# Substitutions in a minibinder against the eIF3 subunit F MPN domain

The target was the MPN domain of eukaryotic translation initiation factor 3 subunit F from Malassezia globosa.

Target sequence: VKVHPVALFSILDHYLRRDVSQPRVIGTLLGTRSESEVEVRNAFAVPHGESQDPWQIHLDAEHHRRMLDLHLRVRPDEVVLGWYSTNTELNSNSALIQDHYSRETAPHQAIHLTLNTNVADEANGLGVQCYVSALLG

Starting binder sequence: SELERMRRVMYELMALFERDPSISGRELARRFRERIPDDADERTVRLIAALFRSFDSPSVYRPENV

Predicted starting complex, target first:
């Protein structure tokens, strides 16, 4: 997976603008797939709410659809690749989000980028991790 | 506010990078810190500097590597 600088920029800017009551931000990854590589070219924020007891999450689907439509008018060659999150240990809500995005990206598995915003040494960059899970079934 | 000033500088440096992708992430981070007062929130400064440093990562697309 290759990530374009503008995608990382967008994710961090979303985090910086976040409502402080929300410890993480979530959004959609856009880009292109080739035979040899997935390129994450853009990202946009998706407003969300989540709880831990019970585990629940909702994504603002209307906002997602509007933003995706606007994006595709400018970049009609890009597709949804998956989603991103910040300051996240993976949990049950993460699995629900992954399942949601994987249905949209089918037959491909959705990618999940995490940015670790607890940076101790800037020389190592943002703690970016990329996860892909198999769809079962 | 301090955050908005930092975001403004962050945007300016991103625009510079888009016009001249040969600038390293290390240099972008250095320029960012140069423009931000020493008493700014260090956690936020470090995050933005780390963003720019990530541009030097082999997993990040860089036009000169095409």

All structures and changes in binding described here were predicted by computation, and none was measured.

## Helices 1 and 3 along the target surface

Round 1 introduced Ala50Gln into binder helix 3, and the predicted effect was neutral relative to the starting design, which served as the reference. The alanine had rested against target Val119, Glu122, Gly125 and Leu126. Glutamine added hydrogen bonds to the target backbone at Ala120 and Asp121, but binder Arg43 and Arg46 lost theirs to target Asn118 and Val119, so gains and losses may have cancelled.

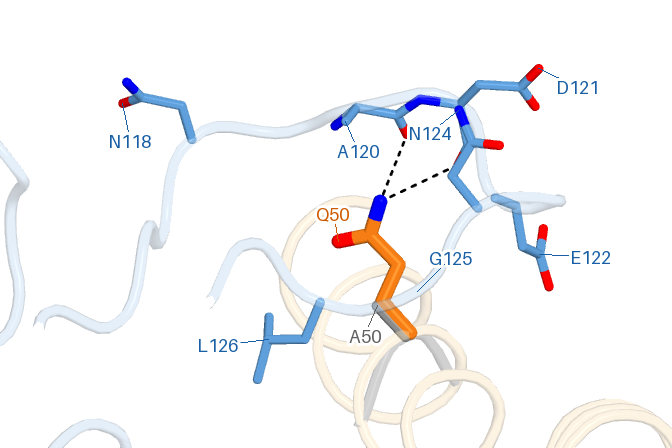
Ala50Gln near target Ala120, Asp121 and Leu126, with the old side chain in gray, the new one in orange and target residues in blue. The close-ups each come from a single predicted structure, whose polar contacts are dashed; the text counts only contacts that most of the models share.

In round 2, Leu51Phe in helix 3 had a negative predicted effect. Both side chains lay against the hydrophobic patch formed by target Leu8, Phe9, Leu12 and Leu126, but with phenylalanine, binder helix 1 lost contacts with target Val6, Asp13 and Leu16. The bulkier ring may have disturbed the seating of that neighboring helix.

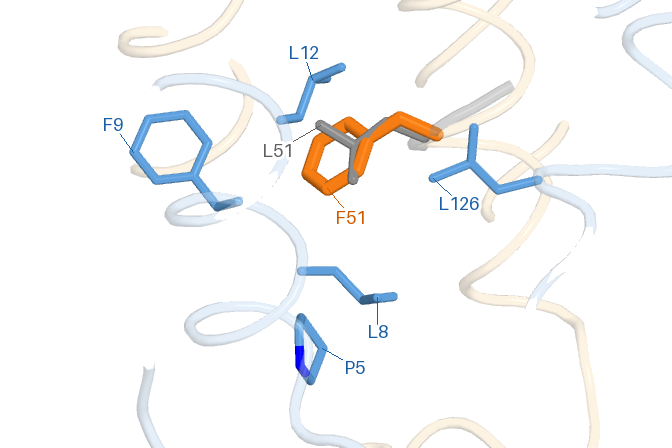
Leu51Phe among target Leu8, Phe9, Leu12 and Leu126.

The predicted effect of Tyr11Thr, made in helix 1 in round 3, was negligible. The tyrosine had touched target Phe9 and hydrogen-bonded to target Asp13, whereas the shorter threonine reached only Phe9. The hydrogen bond therefore appeared dispensable.

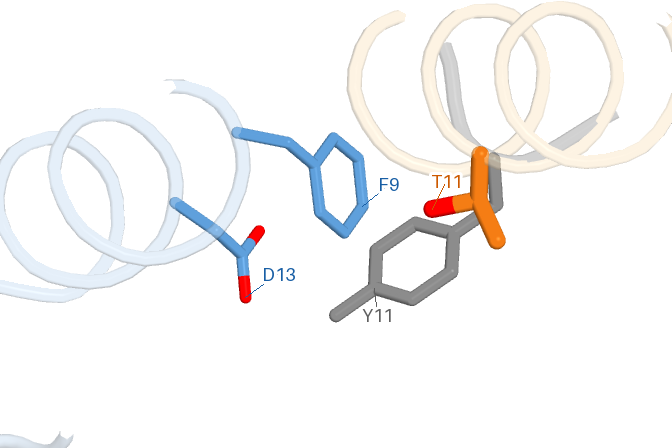
Tyr11Thr beside target Phe9 and Asp13.

Round 4 combined Met10Phe/Ala50His, with a strongly negative predicted effect. In helix 1, the flexible methionine had spanned target Phe9, Asp13 and Leu16, while phenylalanine kept only Phe9. In helix 3, histidine gave up target Val119 and Glu122 and hydrogen-bonded to the target backbone at Gly125 and Val128. The binder shifted, and its Leu3 and Arg7 left target Leu16. Added bulk was a plausible cause, although neither substitution could be blamed individually.

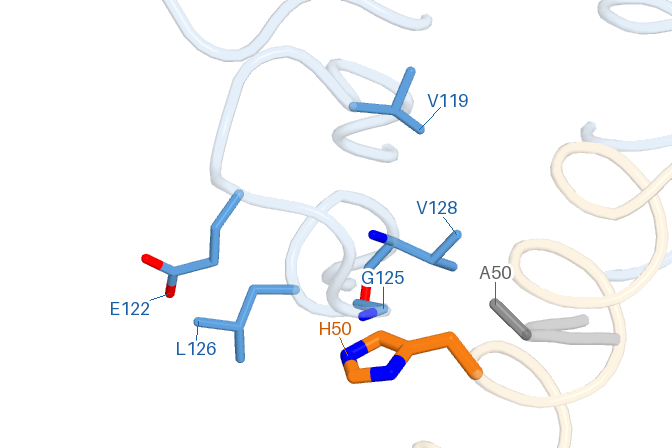
Ala50His with target Val119, Glu122, Gly125, Leu126 and Val128.

For Arg53Tyr in round 5, the predicted effect was neutral. This helix 3 arginine had leaned against target Glu122 and Ala123 without forming a salt bridge, and tyrosine covered the same residues. A positive charge did not seem necessary here.

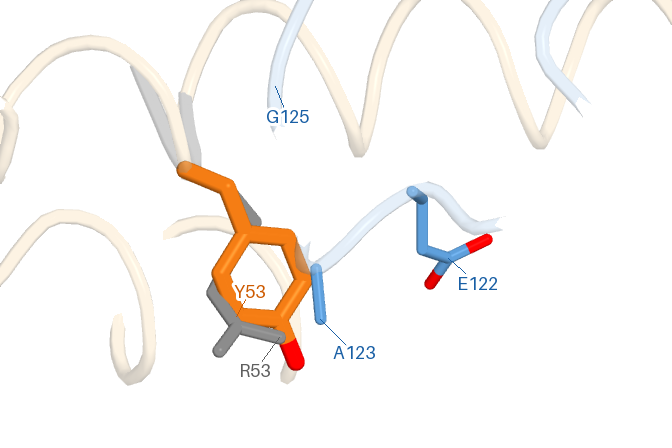
Arg53Tyr next to target Glu122 and Ala123.

Round 6 tested Tyr11Phe and showed essentially no predicted effect. The ring still met target Phe9 and Asp13, but it lacked the hydroxyl needed to hydrogen-bond to the aspartate. As with threonine, losing that bond seemed to cost little.

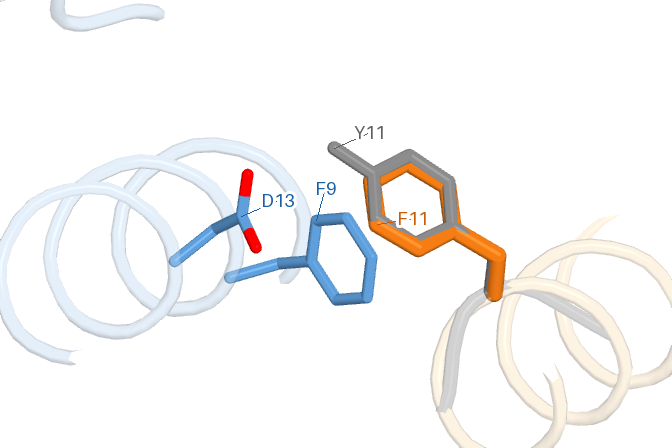
Tyr11Phe alongside target Phe9 and Asp13.

Tyr11Arg followed in round 7, and its predicted effect was also neutral. Arginine might have paired with target Asp13, which already formed a salt bridge with binder Arg7, but it contacted only target Phe9. Aromatic, small polar and charged side chains were thus all tolerated at position 11, and the starting design remained the reference.

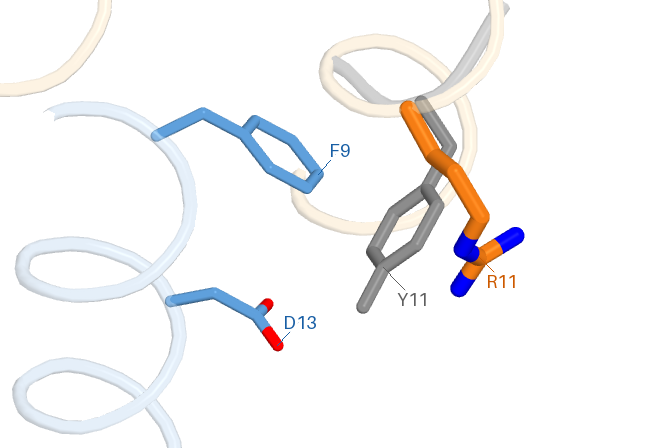
Tyr11Arg with target Phe9 and Asp13.

## Helix 2 and the C-terminal loop

Round 8 placed Arg33Ile in helix 2, where the predicted effect was negative. Arginine had formed a salt bridge with target Glu122, which the short, uncharged isoleucine scarcely reached. Binder Arg53 took up a bridge to the same glutamate, but this apparently did not compensate, and the substitution was not retained.

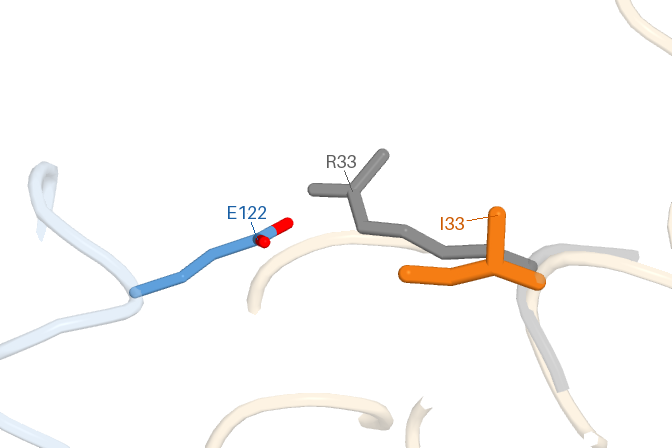
Arg33Ile opposite target Glu122.

Round 9 paired Leu51Phe/Tyr61Pro; the predicted effect was positive, and this design became the reference. Binder Phe51 occupied the same hydrophobic patch as the leucine. In the binder's C-terminal loop, Tyr61 had touched target His4 and made a backbone hydrogen bond with target Val3. Proline, which has no amide hydrogen, lost that bond and lay against target Lys2 and His4. Because Leu51Phe alone had been unfavorable, the gain pointed to Tyr61Pro, whose ring may have held the loop in a shape suited to the target's N-terminal segment.

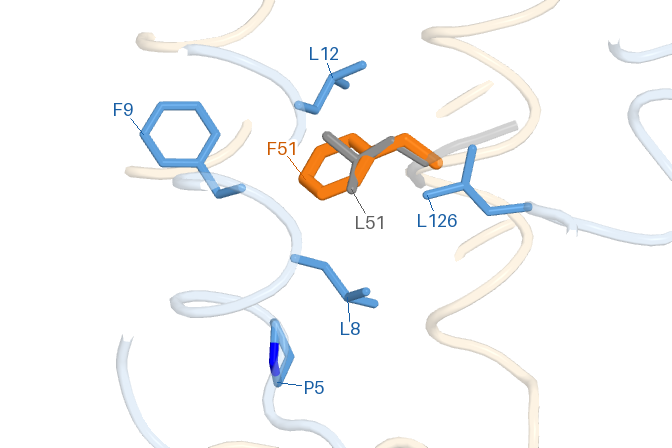
Leu51Phe, one of the paired substitutions, with target Pro5, Leu8, Phe9, Leu12 and Leu126.

## The hydrophobic face around target Phe9

In round 10, Met14Phe in helix 1 gave a positive predicted effect and was carried forward. In the reference, the methionine had contacted target Pro5 and Phe9. Phenylalanine kept both and extended to target Val6, while binder Met10 regained contact with target Asp13. The broad, rigid ring probably covered this nonpolar stretch of the target helix more fully.

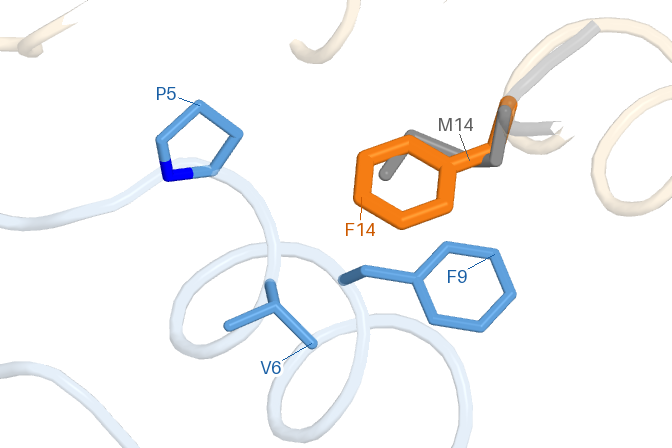
Met14Phe facing target Pro5, Val6 and Phe9.

Round 11 made Leu47Val/Phe51Arg in helix 3, and the predicted effect was strongly negative. Binder Leu47 had contacted target Leu12, Tyr15 and Thr117, and binder Phe51 had covered the adjoining hydrophobic patch. The variant could not be placed reliably on the target, so its contacts were uncertain. Burying a charge among nonpolar residues was a likely penalty, but valine is also shorter than leucine and less suited to a helix, and the two contributions could not be separated.

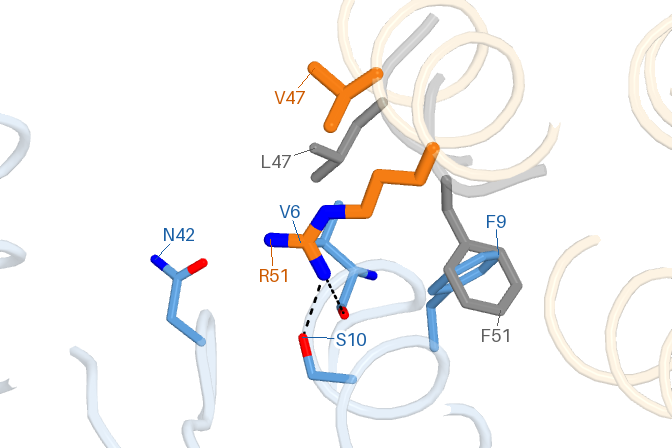
Leu47Val/Phe51Arg with the earlier binder overlaid on the new pose, showing target Val6, Phe9, Ser10 and Asn42.

With Phe51Leu in round 12, the predicted effect was slightly positive, giving a new reference that retained Phe14 and Pro61. The restored leucine touched the same target residues as the ring had: Leu8, Phe9, Leu12 and Leu126. Binder Arg43 also gained hydrogen bonds to target Thr117. The small gain agreed with round 2 and suggested that leucine let helix 3 settle a little more comfortably.

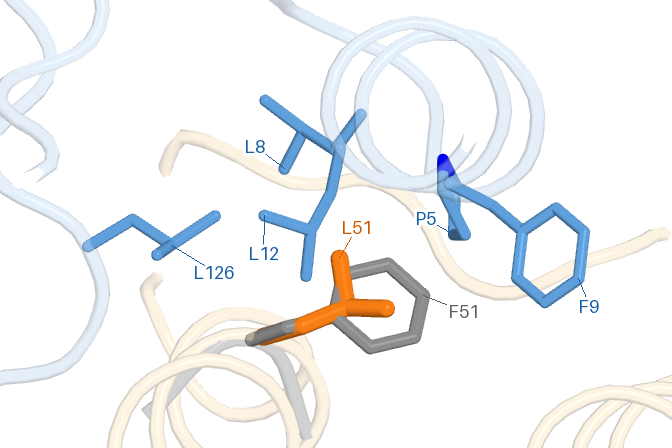
Phe51Leu among target Leu8, Phe9, Leu12 and Leu126.

Leu51Trp, in round 13, had a large negative predicted effect. Unlike leucine, tryptophan reached target Ile11 and Leu115, but it lost target Phe9. The salt bridge from binder Arg33 to target Glu122 and the hydrogen bond from binder Arg43 to target Tyr15 disappeared too. The indole was probably too large to fit without disrupting the surrounding interface.

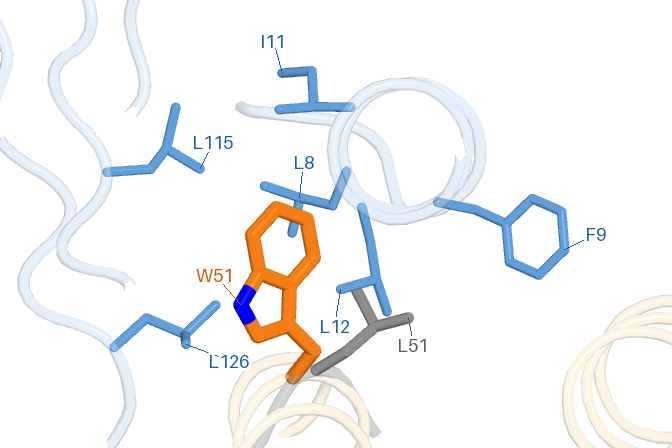
Leu51Trp with target Leu8, Phe9, Ile11, Leu12, Leu115 and Leu126.

## The end of helix 3 and the region around target Glu122

Round 14 introduced Ser54Met into helix 3, with a slightly negative predicted effect. Serine had hydrogen-bonded to the backbone of target Leu126. Methionine traded that bond for nonpolar contacts with target Leu8, Val128 and Cys130, and binder Arg46 replaced Arg33 as the salt-bridge partner of target Glu122. The extra packing seemed not quite to repay the lost polar interactions.

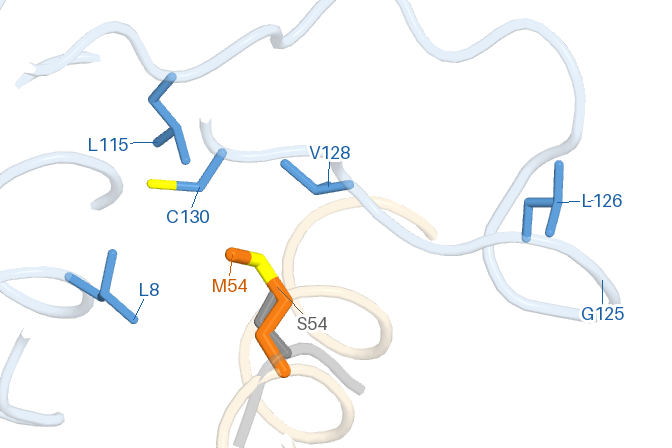
Ser54Met near target Leu8, Leu126, Val128 and Cys130.

In round 15, the predicted effect of Arg33Glu in helix 2 was negative. Reversing the charge removed the salt bridge to target Glu122, and the new glutamate made no persistent contact with the target. Binder Arg53 again bridged to Glu122 without rescuing the design. Since uncharged isoleucine had also been unfavorable, loss of the Arg33 bridge was a simpler explanation than repulsion alone.

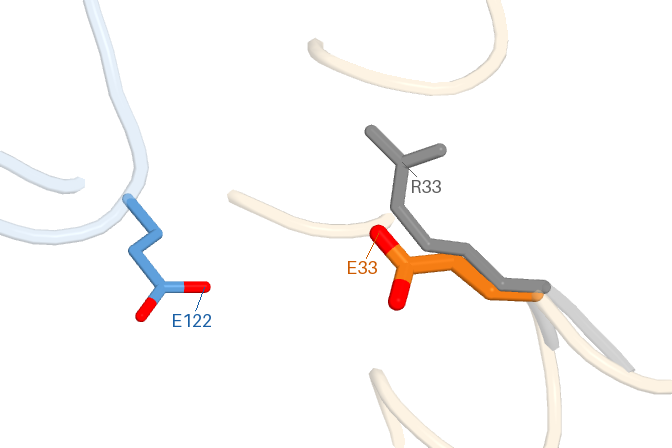
Arg33Glu opposite target Glu122.

Round 16 tested Phe55Leu near the end of helix 3, and the predicted effect was negative. Both side chains touched target Pro5, and the only contact lost was between binder Leu47 and target Val119, so the contacts did not clearly explain the result. An aromatic face may suit the proline ring better than a branched aliphatic chain does.

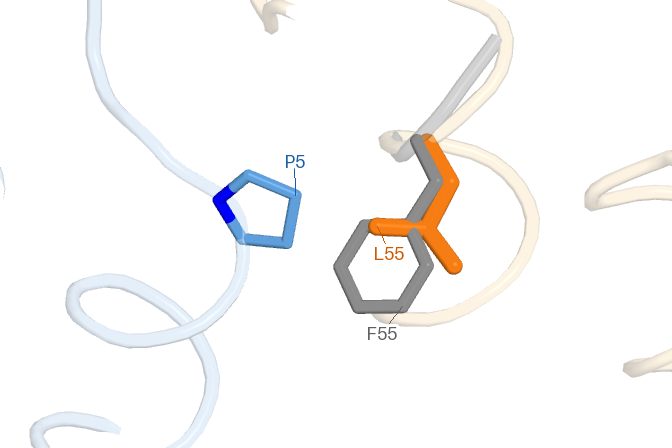
Phe55Leu beside target Pro5.

## The interface as a whole

The best design was the reference established in round 12, which differed from the start by Met14Phe/Tyr61Pro. Its interface was modelled with confidence, and the overall predicted effect relative to the starting binder was strongly positive.

Final binder sequence: SELERMRRVMYELFALFERDPSISGRELARRFRERIPDDADERTVRLIAALFRSFDSPSVPRPENV

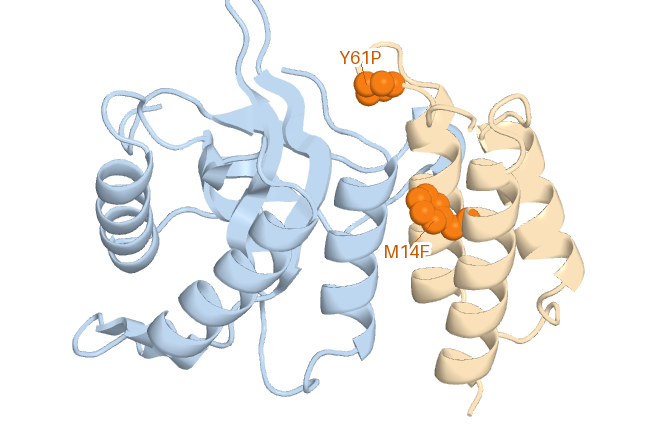
The final complex, with the target in pale blue, the binder in pale orange and the side chains introduced by Met14Phe/Tyr61Pro as orange spheres.

The predictions favored nonpolar side chains of well-matched size over the surface formed by target Pro5, Val6, Leu8, Phe9, Leu12 and Leu126. At binder position 51, leucine was preferred to phenylalanine and especially to tryptophan. Near target Pro5, by contrast, phenylalanine was preferred at binder positions 14 and 55. Proline was favored at binder position 61, against target Lys2 and His4. Binder Met10, Leu47 and Ala50 also lined the interface, although their individual requirements were less clear, and position 50 tolerated glutamine.

Around this core, the predictions favored binder Arg33 paired with target Glu122 and, more weakly, binder Ser54 bonded to the target backbone. Binder positions 11 and 53 accepted every replacement tried. The changes to avoid were enlarging position 51, removing the positive charge at 33, replacing the ring at 55 with leucine, and the combinations Met10Phe/Ala50His and Val47 with Arg51.